Side-chain chemistry of a minibinder against a bacterial N-acetyltransferase domain

A protein surface that mixes charges, hydrophobic side chains and loop backbone poses an awkward problem: a binder gains by covering nonpolar groups, but pays for each polar group it strips of water and leaves unpaired. The site considered here, on a bacterial N-acetyltransferase domain-containing protein, has this mixed character.

The target sequence is: MFHLRPIQAKDNAAIAQIIRHVSKEFGLAPESGFAVADPILDNLFQVYDAAHAAYWVVVDENDQVFGGGGLSPLQGDNSILEIQKMYFLPELRGLGFAKKILENAFIFAQENGYKSCYLETTKELWQAVKLYEKLGFVHLDKPKGHTGHSHACEIWMLKQL

The starting minibinder, of 64 residues, is: MITKEELLEIRNRTREALKEMKKEFLEEVRRRGLDEEEMEKKFNKFANNVMVPWDVLALDLFGD

Each round alters the baseline, meaning the best design so far, and is judged against it. All structures and outcomes are computed predictions, with no measurement of affinity behind them.

Round 1 combines R11L in the binder's first helix with D55V in its second, and the variant ranks worse. Both changes replace a charge with a hydrocarbon. Neither the start nor the variant can be placed reliably on the target, so contacts cannot explain the difference. The start remains the baseline.

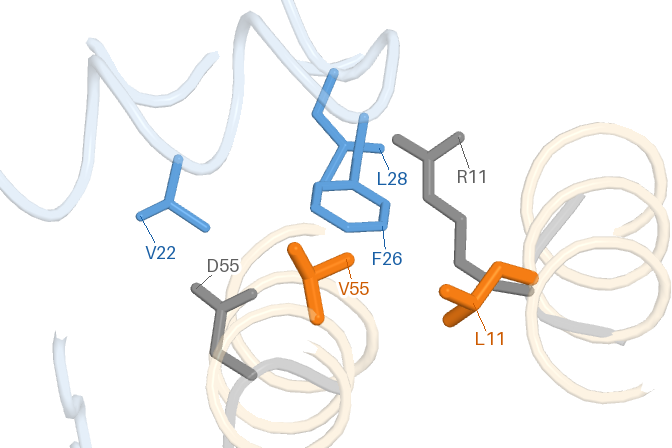
D55V and R11L, with the old binder laid onto the new pose, showing old side chains in gray, new ones in orange and target Val22, Phe26 and Leu28 in blue. Only one of the repeated predictions is pictured each time, with dashes for its possible hydrogen bonds; the text goes by what most predictions agree on, which may be fewer bonds.

Round 2 pairs R15F in the first helix with K41R in the second, and is predicted to improve binding. The binder now adopts a defined pose, with Phe15 against target Pro90 and Glu91, and Arg41 grazing target Lys24, Glu25 and Gly27. An aromatic ring plausibly suits the nonpolar face of proline, although the credit cannot be divided between the changes. Both are carried forward.

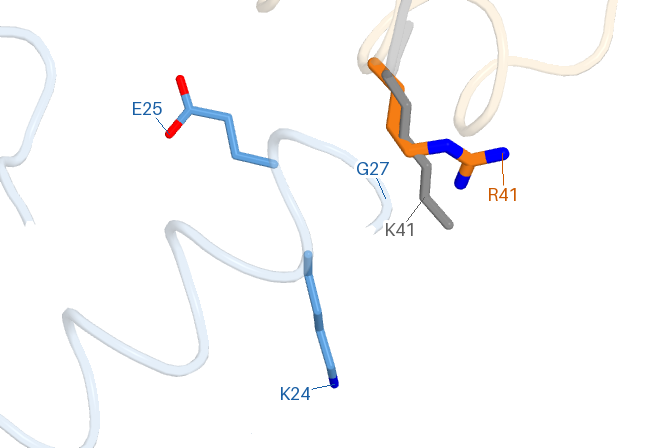
K41R beside target Lys24, Glu25 and Gly27.

In round 3, D55Q is predicted to be strongly deleterious. Binder Asp55 hydrogen-bonds to the backbone of target Leu95 and Gly96 and lies against Gly94 and Leu131, whereas the variant has no dependable pose. A short carboxylate is well suited to accepting bonds from backbone NH groups, and the longer, neutral glutamine probably cannot reproduce that fit. Asp55 stays.

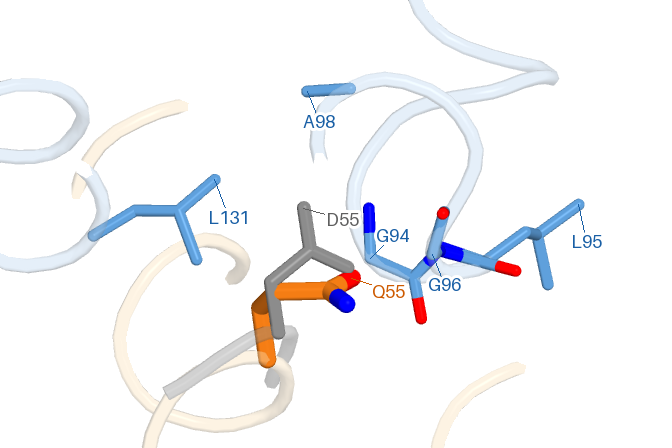
D55Q laid onto the earlier pose, with target Gly94, Leu95, Gly96, Ala98 and Leu131.

Round 4 introduces R11H and L59E, which together rank far worse. In the baseline, binder Arg11 bonds to the backbone of target Glu91 and Arg93 and touches Leu95, while Leu59, in the binder's second helix, rests against target Lys99. The variant's placement is uncertain. Histidine may be too short to reach that backbone, but the new glutamate could also contribute, and neither is kept.

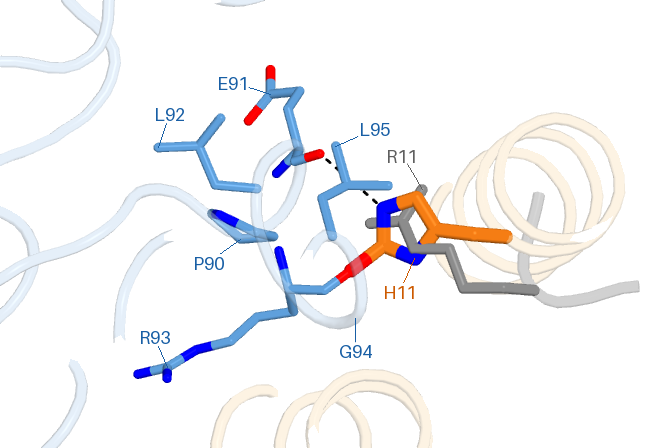
R11H beside the target segment from Pro90 to Leu95.

The change in round 5, N48F, is predicted to be beneficial. In the binder's second helix, Asn48 meets only target Phe26, while the phenyl ring also reaches Arg93, Leu125 and Ala128, apparently filling a largely nonpolar space. Binder Arg41 settles against target Phe26 and Gly27, and binder Asn44 against Phe26, though a backbone hydrogen bond between binder Asp64 and target Lys99 is lost. Phe48 joins the baseline.

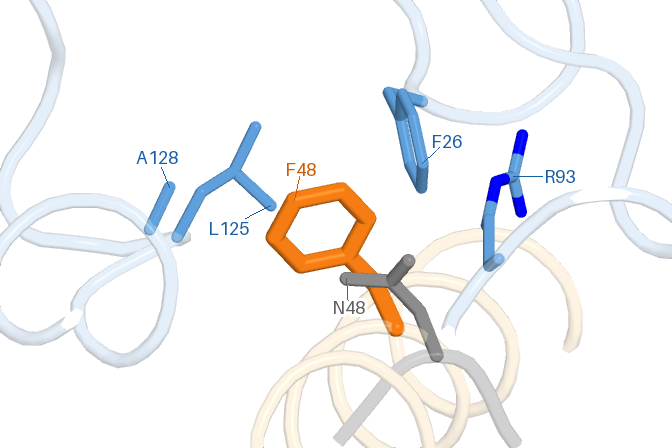
N48F among target Phe26, Arg93, Leu125 and Ala128.

Round 6 makes W54F, and the design ranks better. Either ring, projecting from the second helix, covers target Gly94. Glycine exposes its backbone to close approach, and a smaller ring may sit there more comfortably, but the unchanged contact does not itself explain the gain. The change is retained.

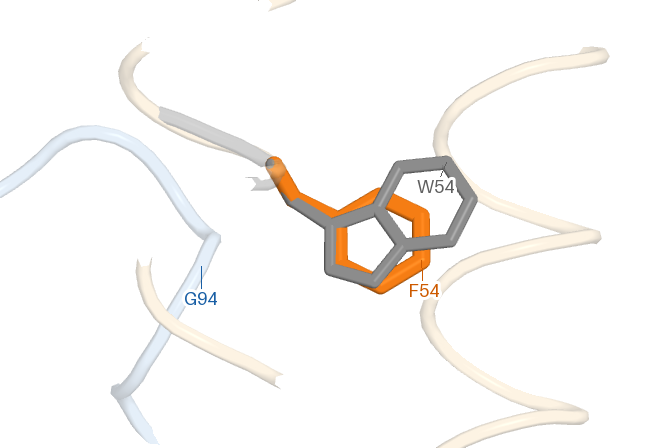
W54F next to target Gly94.

In round 7, N49K and M51Q, both in the second helix, are predicted to impair binding severely. Binder Asn49 bonds to the backbone of target Glu124, Trp126 and Gln127, whereas lysine merely touches Gln127. Binder Gln51 keeps methionine's contact with target Arg93 and adds a hydrogen bond. Elsewhere, binder Phe15 shifts from target Pro90 and Glu91 to Arg93, and binder Phe48 leaves target Ala128. Losing the asparagine's bonds seems the likeliest cause, although neither change is isolated. Both are discarded.

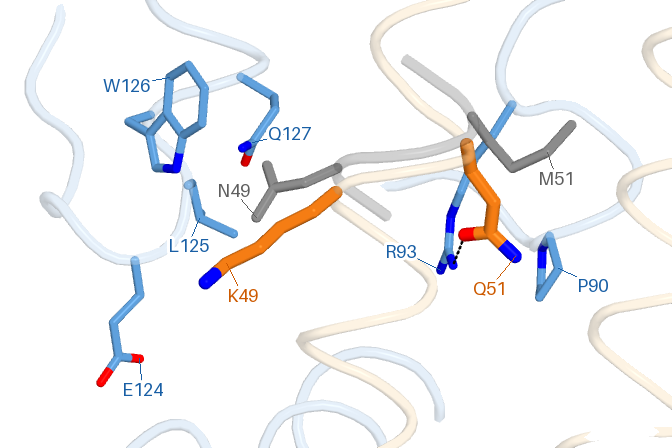
N49K and M51Q with target Pro90, Arg93 and Glu124 to Gln127.

Round 8 tests F15H, which is predicted to be neutral. Histidine preserves the contact with target Pro90 but gives up that with Glu91, suggesting that a flat ring over the proline is sufficient even when it is more polar. The baseline keeps Phe15.

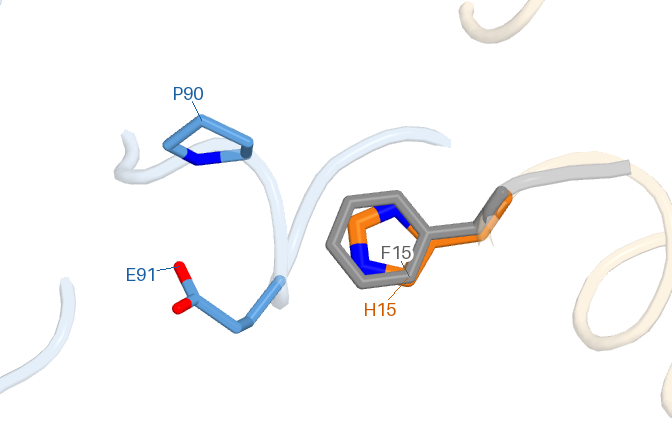
F15H beside target Pro90 and Glu91.

With F48Y, round 9 ranks about level with the baseline. Tyrosine meets the same target residues as phenylalanine, namely Phe26, Arg93, Leu125 and Ala128. The ring appears to do the work, with the hydroxyl tolerated but adding nothing evident, and the binder retains Phe48.

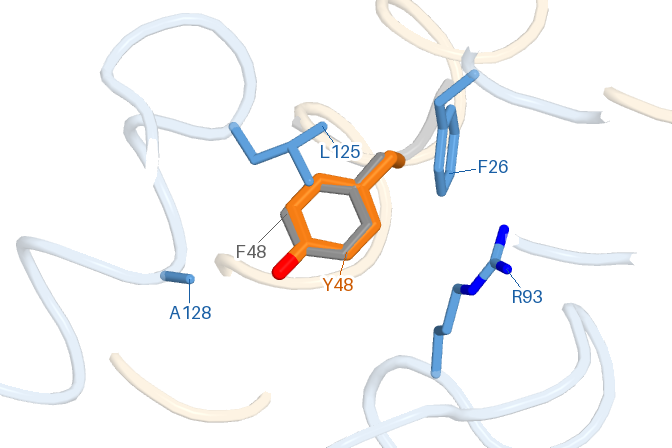
F48Y among target Phe26, Arg93, Leu125 and Ala128.

Round 10 brings R11D, and the predicted loss of binding is large. Binder Arg11 by now bonds to the backbone of target Pro90, Glu91 and Arg93 while lying along Gly94 and Leu95. With aspartate, no reliable pose emerges. This short acid cannot donate hydrogen bonds to backbone carbonyls, which probably accounts for the result. Arginine is kept.

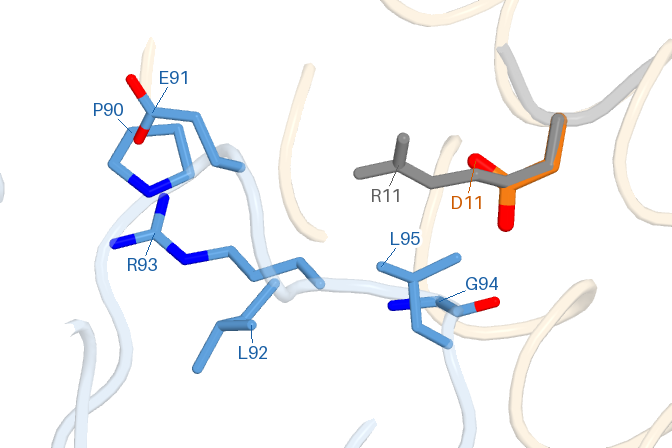
R11D laid onto the earlier pose, with target Pro90 to Leu95.

In round 11, F48N restores the original residue and ranks worse. Asparagine again touches only target Phe26. Its binder neighbour Asn49 also loses its bonds to the backbone of target Glu124 and Gln127 and its contact with Trp126. The ring may therefore both cover nonpolar surface and steady the adjacent polar contacts, and it stays in the baseline.

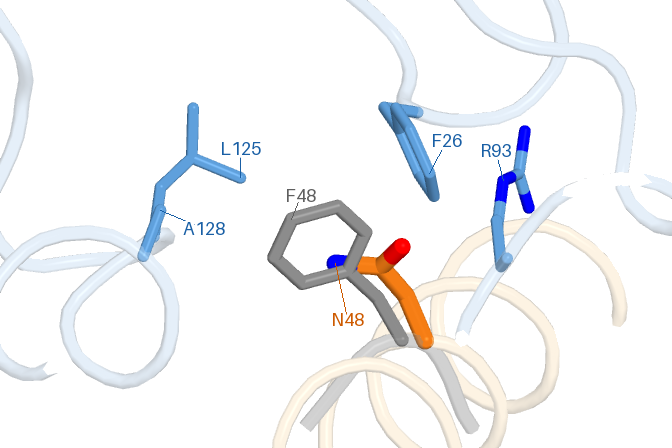
F48N with target Phe26, Arg93, Leu125 and Ala128.

Round 12 applies K45I, which is predicted to improve binding. Lys45, in the binder's second helix, touches target Phe26 and forms a salt bridge with Glu124. Isoleucine contacts both and adds Leu125, while binder Arg41 takes over the salt bridge. The benefit plausibly comes from extending the hydrophobic patch without leaving the target's acid unpaired. This variant becomes the baseline.

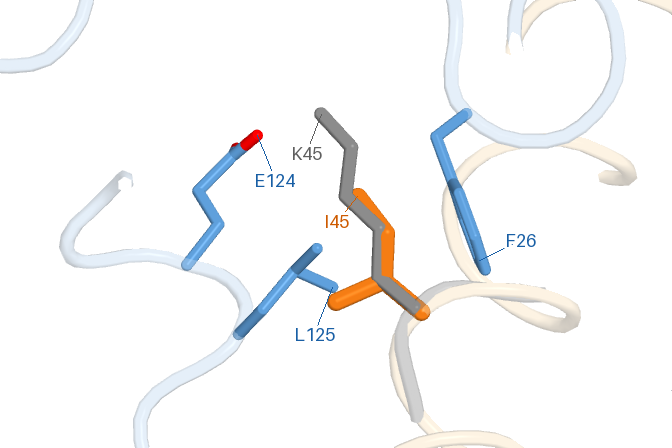
K45I beside target Phe26, Glu124 and Leu125.

R11E, in round 13, ranks far worse. Arginine's bonds to the backbone of target Pro90, Glu91 and Arg93 give way to a complex that cannot be modelled with confidence. Glutamate is longer than aspartate yet also fares badly, which suggests that the position needs hydrogen-bond donors and positive charge as well as reach. The change is dropped.

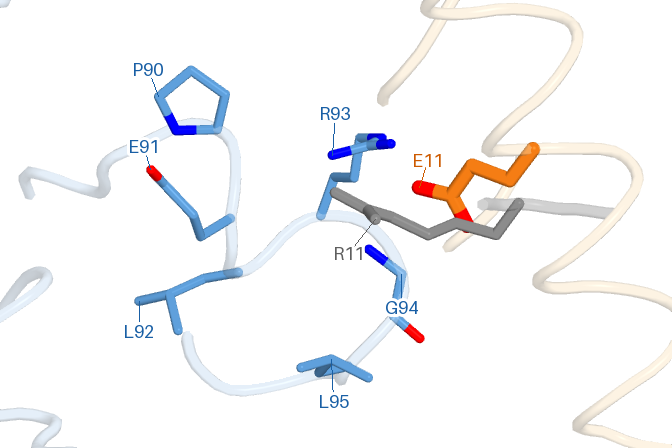
R11E beside target Pro90 to Leu95.

Round 14 substitutes N44M in the second helix and is predicted to be deleterious. Binder Asn44 bonds to the backbone of target Glu25 and touches both Glu25 and Phe26. Methionine keeps only the packing with Glu25, and the salt bridge from binder Arg41 to target Glu124 disappears. A compact amide seems to suit this spot better than a flexible nonpolar chain, and Asn44 remains.

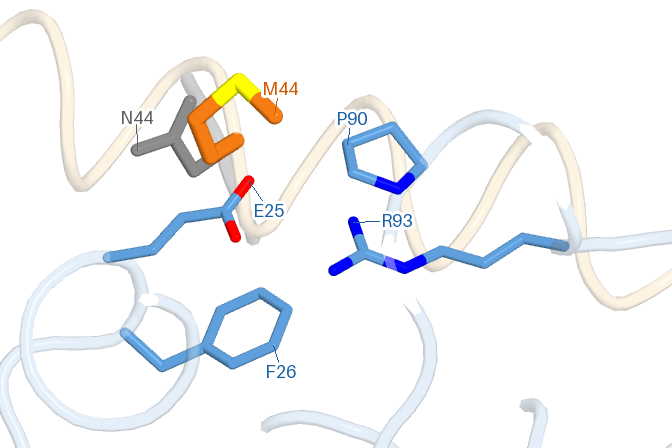
N44M with target Glu25, Phe26, Pro90 and Arg93.

In round 15, M51D is predicted to impair binding. Binder Met51 lies against target Arg93, whereas aspartate only brushes Arg93 and Gly94, and binder Arg11 loses contact with that glycine. Despite the opposite charges, no salt bridge appears, so a side chain long enough to lie along the target arginine probably matters more. Methionine is retained.

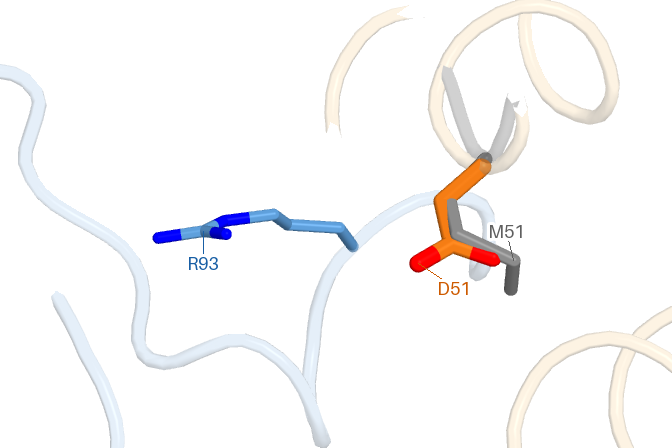
M51D next to target Arg93.

Round 16 makes D60H, near the end of the second helix, and leaves the ranking essentially unchanged. Binder Asp60 forms a salt bridge with target Lys134, while histidine finds no lasting partner, and binder Arg11 again slips from target Gly94. The salt bridge presumably contributes little, as is common where water competes for the charges. The baseline stands.

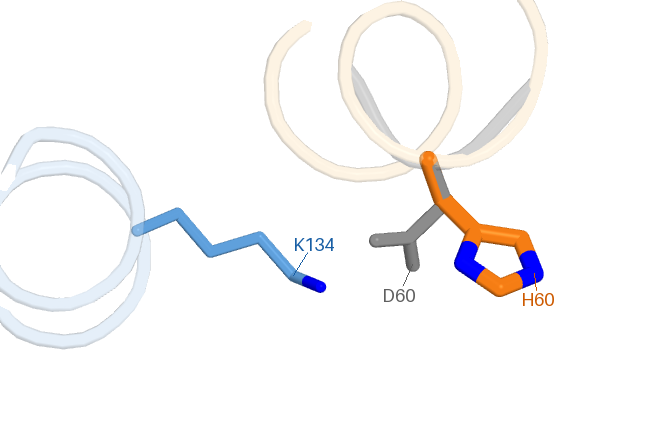
D60H next to target Lys134.

The best design overall is the one from round 12, which carries R15F, K41R, K45I, N48F and W54F. It ranks far better than the start and has a confidently predicted interface.

Its sequence is: MITKEELLEIRNRTFEALKEMKKEFLEEVRRRGLDEEEMERKFNIFAFNVMVPFDVLALDLFGD

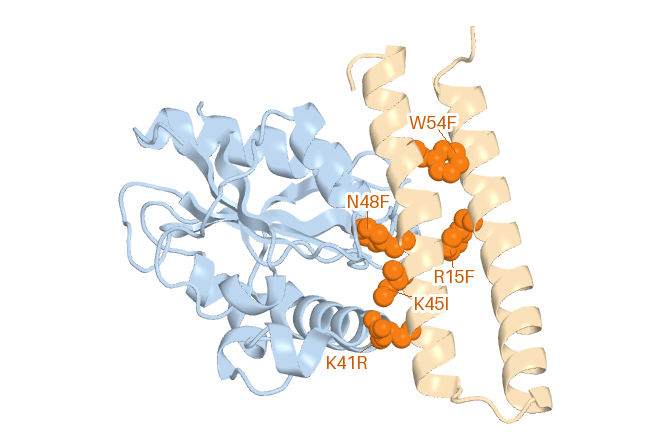
The whole final complex, with the target in pale blue, the binder in pale orange and side chains that differ from the start as orange spheres.

The predictions favor a binder that pairs polar side chains with the target's backbone. Binder Arg11 supplies long-reaching donors to target Pro90, Glu91 and Arg93, and binder Asp55 a short acceptor for target Leu95 and Gly96. Small amides serve likewise, with binder Asn44 at target Glu25 and, on the less direct evidence of a paired change, binder Asn49 along target Glu124 to Gln127.

Among these anchors, the predictions favor nonpolar cover: phenylalanine or tyrosine at binder position 48 and isoleucine at 45 over target Phe26 and Leu125, methionine at 51 along target Arg93, and phenylalanine rather than tryptophan at 54. Position 15 accepts either ring tried against target Pro90. Binder Arg41 provides a partner for target Glu124, whereas the salt bridge from position 60 appears dispensable. The changes to avoid, by the same predictions, are an acid at 11 or 51, glutamine at 55, a small polar residue at 48, and the replacement of a backbone-bonding asparagine with a longer side chain that loses its hydrogen bonds.